# Mutating a minibinder against PhoU

The target was the phosphate-specific transport system accessory protein PhoU from a candidate division WOR-3 bacterium.

Target sequence: MLEDKIKELNTEILEYHAHVSNMFKQSIEGLLTRNPDLLKKVIEKDEPYANEKENLIDELCLDFIALYSPKAKILRTVTMILKMNNDLERVGDHATNIAQSALTLINYPEIKELYALISIMASKTLEMLRESLEAYMKEDITLATSVLKKDDDIDRLNQEIVKKSTSLCSQQLINPEMLIEFTSVSSNIERVADHATNLAEDVIYAVSGKIYRHGHFKDNLDTSP

Starting binder sequence: DEEKEEEVELLLITLYLILKKMKRNPKNRDYYERIFYEVFEQLEAIVGDKDKAIELLYEFIKQ

Here is the predicted structure of the unmutated complex.
Amino acid sequence: MLEDKIKELNTEILEYHAHVSNMFKQSIEGLLTRNPDLLKKVIEKDEPYANEKENLIDELCLDFIALYSPKAKILRTVTMILKMNNDLERVGDHATNIAQSALTLINYPEIKELYALISIMASKTLEMLRESLEAYMKEDITLATSVLKKDDDIDRLNQEIVKKSTSLCSQQLINPEMLIEFTSVSSNIERVADHATNLAEDVIYAVSGKIYRHGHFKDNLDTSP
Amino acid sequence: DEEKEEEVELLLITLYLILKKMKRNPKNRDYYERIFYEVFEQLEAIVGDKDKAIELLYEFIKQ
Repeated sequence: MLEDKIKELNTEILEYHAHVSNMFKQSIEGLLTRNPDLLKKVIEKDEPYANEKENLIDELCLDFIALYSPKAKILRTVTMILKMNNDLERVGDHATNIAQSALTLINYPEIKELYALISIMASKTLEMLRESLEAYMKEDITLATSVLKKDDDIDRLNQEIVKKSTSLCSQQLINPEMLIEFTSVSSNIERVADHATNLAEDVIYAVSGKIYRHGHFKDNLDTSP
Repeated sequence: DEEKEEEVELLLITLYLILKKMKRNPKNRDYYERIFYEVFEQLEAIVGDKDKAIELLYEFIKQ
């Protein structure tokens, strides 16, 4: 039955969300606790698994659409799962980038002020990811809308980390390689938060049946390298 | 009607995603190309005109 296949898709996307959220969490934990084994696990084990899950979910969604030619409500659900899959793959990719930067940073002295700022930024971003999943599971538009509002805090923290890292580098308290990697970590965290807002928007559209202008949906589709 | 307009939009989103994933996954190009044509046939069936369906996709991508 089509209902059973939709259940399968939902199970897969929820498990994928949990996997990439954990990749993000562990990339940050590996940085903050200076744990190279955890960082290597994200890069060498968790990323290949995430890639395998992405392909599986793509095939399930696309084969479903091709085989069943679903009508508007079912088509909306499957298309939104496909959109969510795209955003979750980006979360996993950014988590891997954070782990790679962290492997470099943990070879340098700990910069407590930057680590503290990163910890706060990452904690807020992980909360946004968790809330986007909860909103999807509960079809909770109110919770999804609140996720959208939290992005401004993340943008401010990103700017603060960049400014502080640059200032420290100009004072020769960190070197240019550390500057690059700290700003890369911050940028990747901000990108994860962006994708959490995309997931929240997908929830709103899937539940309400309201699709924004084509440009808005297209802007949600992250195509950056 | 409104339901068909939504279905057209959803199929355009799906086709756009297929194109982007094909570009990012050249190893799986044959699969995405086949799926693209199968989904495009659904769009064409709703629109009733192949040239019009092509135009809608072009305008969607161009935005």

All structures and changes in binding described here were predicted by computation, and none was checked by experiment.

## Trial 1: T14H/Y31F

In the starting binder, T14 on helix 1 hydrogen-bonded to target T79, while Y31 on helix 2 lay against target E59 and hydrogen-bonded to target D63. The predicted effect of T14H/Y31F was strongly negative, and the starting sequence remained the working design.

The mutant could not be placed reliably on the target. Histidine may have crowded a site suited to threonine, and phenylalanine lacks tyrosine's hydrogen-bonding hydroxyl, but neither mutation was tested alone.

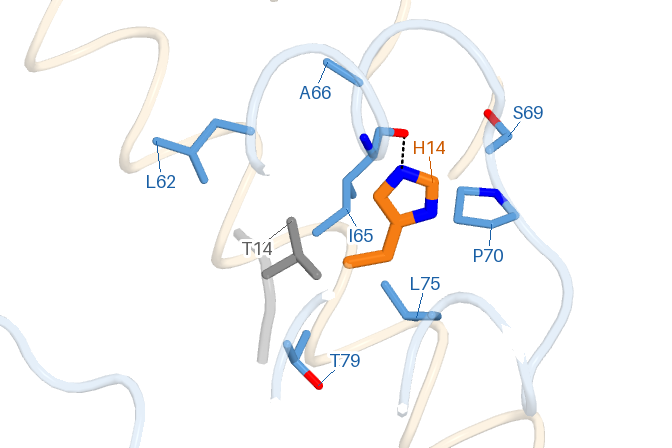
Binder T14H near target L62, I65, L75 and T79, with the old side chain gray, the new one orange and target residues blue. The close-ups each come from a single predicted structure, whose polar contacts are dashed; only those that persist from model to model count as bonds in the text.

## Trial 2: L17R/Q63E

Binder L17, on helix 1, touched target L82, K83 and L221, and the binder's terminal Q63 rested against target H214. L17R/Q63E came out behind in the prediction and was dropped.

The arginine formed a salt bridge with target D58, and the glutamate hydrogen-bonded to target H214. However, binder I13 lost target T79, binder R24 lost target E89, and binder I35 exchanged target L62 for A66. The new polar bonds may not have repaid these disturbances.

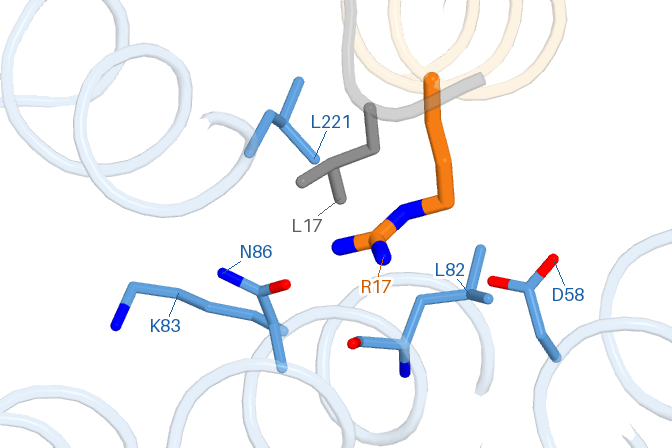
Binder L17R beside target D58, L82, K83 and L221.

## Trial 3: L10I

L10I altered a helix 1 leucine nestled against target L75, R76 and T79. The predicted effect was negative, so leucine stayed.

Isoleucine kept those neighbors and added target Y212, while binder R24 gained bonds to target E54 and N86. The contacts therefore did not explain the result. Possibly a side chain branching nearer the backbone suited this helical site less well.

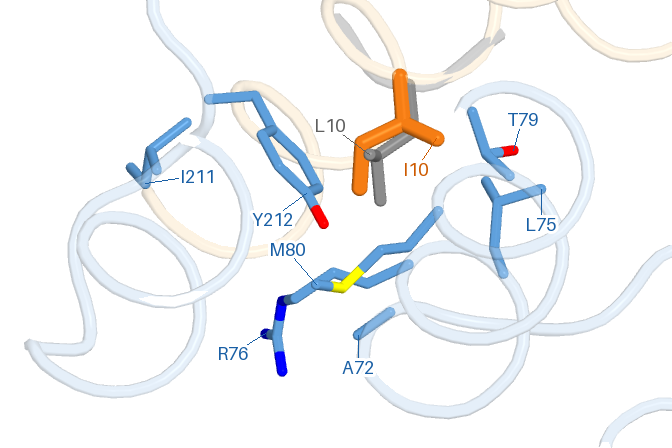
Binder L10I among target L75, R76, T79 and Y212.

## Trial 4: Y16L/Y32R

Binder Y16, on helix 1, leaned against target K218 and L221. Binder Y32, on helix 2, hydrogen-bonded to target D58 and touched target L62. In the prediction, Y16L/Y32R fell behind the working design.

The leucine found no lasting partner, and the arginine formed a salt bridge with target D58 but left L62. Binder I61 also lost its backbone hydrogen bond to target K218. Reduced aromatic packing probably outweighed the new charge pair, although either mutation could have been responsible.

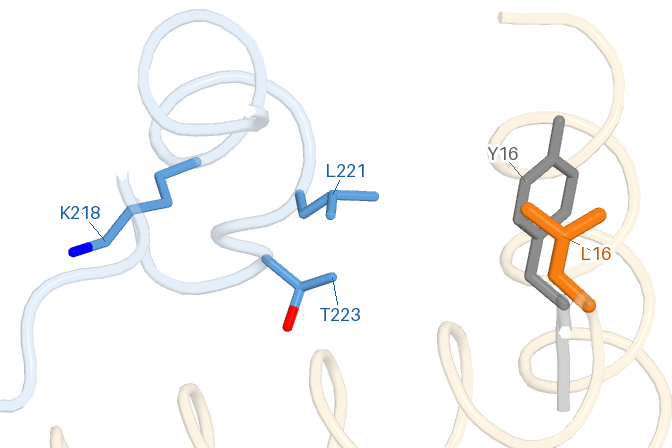
Binder Y16L near target K218, L221 and T223.

## Trial 5: R24K

On helix 1, binder R24 formed a salt bridge with target E89, hydrogen-bonded to the backbone of target S224 and sat near the like-charged target R90. R24K left predicted binding about level and was not adopted.

Lysine retained both the salt bridge and the unfavorable positive neighbor. It lost the backbone hydrogen bond, which apparently contributed little.

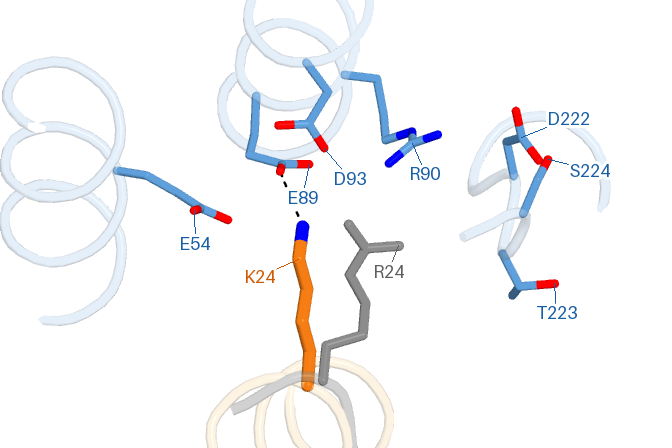
Binder R24K with target E89, R90 and S224.

## Trial 6: E6D

E6D shortened a helix 1 side chain that formed a salt bridge with target R76. The mutant came out behind in the prediction and was set aside.

Aspartate paired with both target R76 and R213, so lost contacts were not the explanation. Its weaker tendency to form helices is one possible cause.

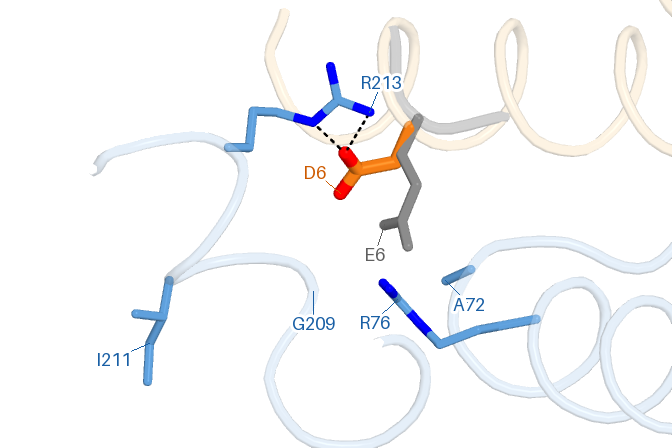
Binder E6D near target R76 and R213.

## Trial 7: E9S/R24Q

Binder E9, on helix 1, only grazed target I211, Y212 and H214, while binder R24 bonded to target E89 and S224. E9S/R24Q had a negative predicted effect and was discarded.

Neither new residue held a steady contact with the target. The cost may have come from removing charges or from placing serine, a poor helix former, within helix 1.

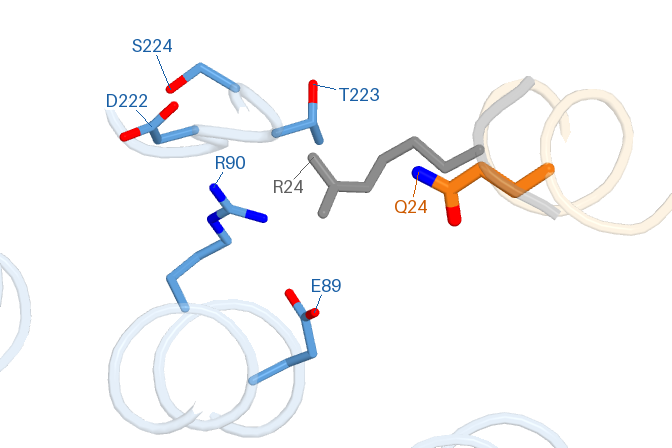
Binder R24Q beside target E89, R90 and S224.

## Trial 8: E7T/R24D

Binder E7, on helix 1, lay against target K71 and L75 and hydrogen-bonded to the backbone of target A72. E7T/R24D replaced it along with the arginine facing target E89 and R90. The predicted effect was roughly neutral, and the working design stood.

Threonine kept only the backbone hydrogen bond, and aspartate had no stable partner. Unless the mutations offset each other, the bridge to target E89 was dispensable, which casts some suspicion on E9S in the previous trial.

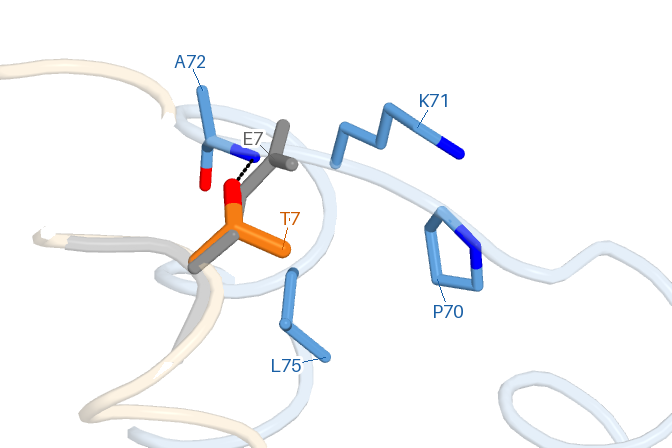
Binder E7T next to target K71, A72 and L75.

## Trial 9: E9K

E9K reversed the charge of the helix 1 residue that skimmed target I211, Y212 and H214. It came out about even in the prediction and was not retained.

Lysine settled against target I211. A negative charge thus seemed unnecessary here, and lysine may have supported the helix better than serine would.

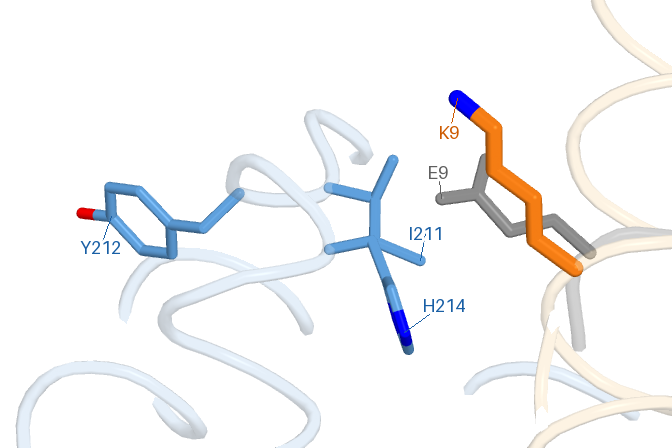
Binder E9K near target I211, Y212 and H214.

## Trial 10: L10S/F60M

Binder L10 sat against target L75, R76 and T79. On helix 3, binder F60 touched target H214 and made a backbone hydrogen bond to target K218. The prediction put L10S/F60M far behind the working design.

Serine still touched target L75 and T79 and hydrogen-bonded to Y205, but lost R76. Methionine made no persistent contact, and binder I13 and Y16 lost packing against target F217, K218 and L221. A small polar residue probably replaced leucine's hydrophobic bulk poorly, though F60M may have shared the blame.

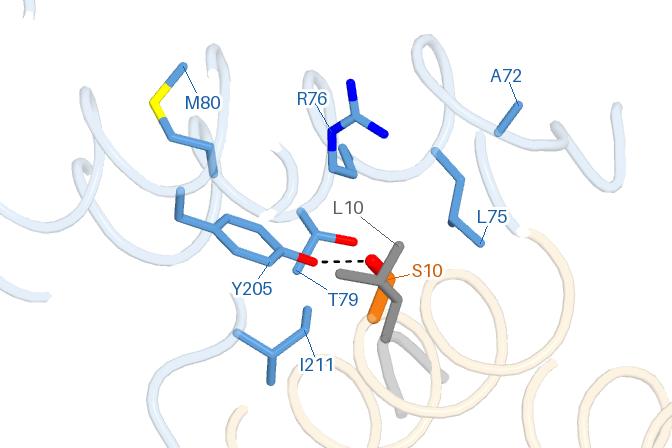
Binder L10S among target L75, R76, T79 and Y205.

## Trial 11: L17H/V39I

Binder L17 contacted target L82, K83 and L221, whereas binder V39, on helix 2, scarcely reached target I65. The predicted effect of L17H/V39I was positive, and this variant became the working design.

Histidine hydrogen-bonded to target D58 while staying against L82 and L221. The isoleucine met target I65 and A66, and binder I35 also gained A66. Some contacts disappeared, including the salt bridge from binder K21 to target D58. Histidine may have suited this mixed polar and hydrophobic patch, and isoleucine's extra carbon may have filled a gap, but their contributions were not separated.

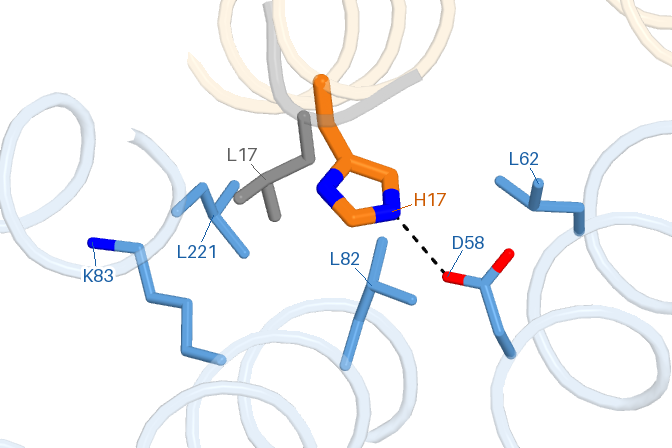
Binder L17H with target D58, L62, L82 and L221.

## Trial 12: L11A

L11A trimmed a helix 1 leucine that touched target L75. Against the new working design, its predicted effect was strongly negative, and it was rejected.

Alanine no longer reached the target steadily. As the only mutation, it suggested that hydrophobic contact between the leucines was an important anchor.

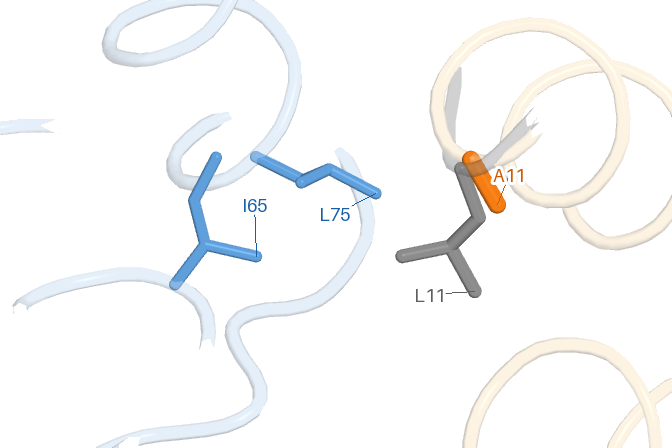
Binder L11A near target I65 and L75.

## Trial 13: K21Y/I35F

Binder K21, on helix 1, formed a salt bridge with target E54, and binder I35, on helix 2, rested on target L62 and A66. K21Y/I35F came out far behind in the prediction and was dropped.

Tyrosine met target N55, E59 and L62, hydrogen-bonding to E59, and phenylalanine added target I65. The binder shifted, however, and its E3 and E7 lost contacts around target K71 and A72. One or both rings may have been too bulky for the original placement.

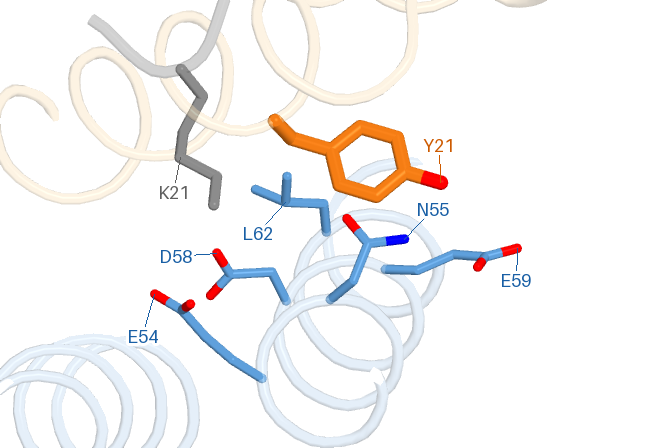
Binder K21Y beside target E54, N55, E59 and L62.

## Trial 14: K20Q

K20Q neutralized a helix 1 lysine that had no lasting target contact in the working design. Predicted binding was essentially unchanged, so lysine stayed.

Glutamine merely brushed target L221 and D222, consistent with a peripheral position.

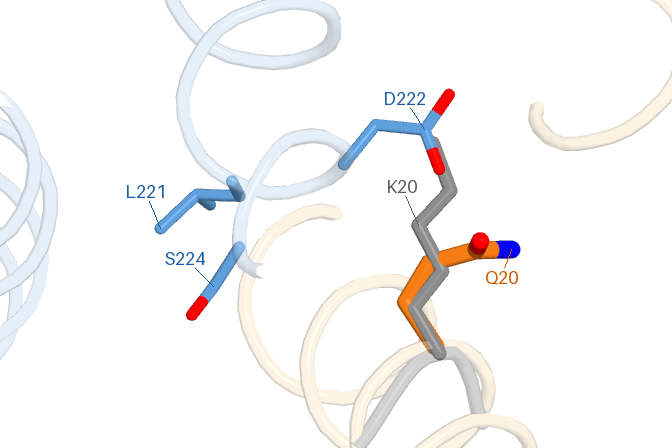
Binder K20Q near target L221, D222 and S224.

## Trial 15: N28K

N28K replaced a binder loop residue with no steady partner on the target. It came out ahead in the prediction and was carried forward.

Lysine formed a salt bridge with target E59. Its long, positive side chain probably reached this acidic surface without requiring the helices to move.

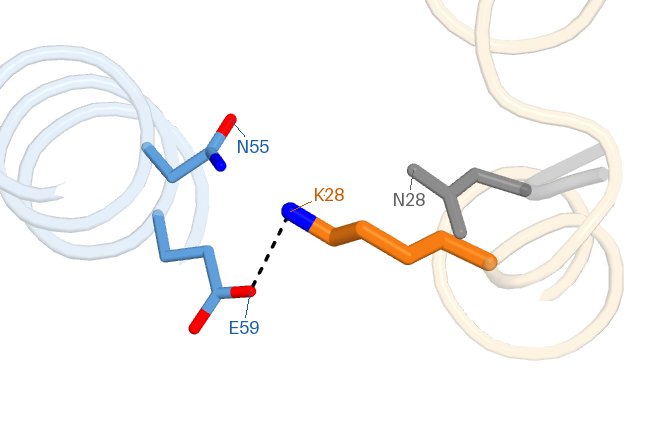
Binder N28K with target N55 and E59.

## The resulting design

The best design in the predictions carried L17H/N28K/V39I. It came out ahead of the starting binder, and its interface was modelled with confidence.

Final binder sequence: DEEKEEEVELLLITLYHILKKMKRNPKKRDYYERIFYEIFEQLEAIVGDKDKAIELLYEFIKQ

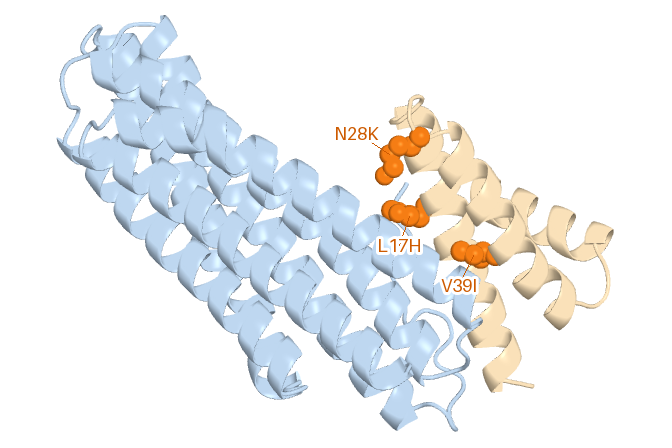
The final complex, with the target pale blue, the binder pale orange and the side chains from L17H/N28K/V39I as orange spheres.

## What PhoU wants from a binder

The predictions favored hydrophobic anchors flanked by polar bonds. On binder helix 1, leucine was preferred at positions 10 and 11, against target L75, and glutamate was preferred to aspartate at position 6, opposite target R76. On helix 2, the best design placed I35 and I39 against the patch formed by target L62, I65 and A66.

The target's acidic residues were matched by hydrogen-bond donors and lysines: binder H17 and Y32 at target D58, binder Y31 at target D63, and binder K21 and K28 at target E54 and E59. Of these, only K28 was shown to help on its own. Binder positions 9, 20 and 24 tolerated some substitution.

The predictions argued against shrinking binder L11 or changing the branching of L10. Paired mutations cautioned, less conclusively, against histidine at 14, arginine at 17 or 32, and aromatic rings at 21 and 35. Extra salt bridges alone did not ensure better predicted binding.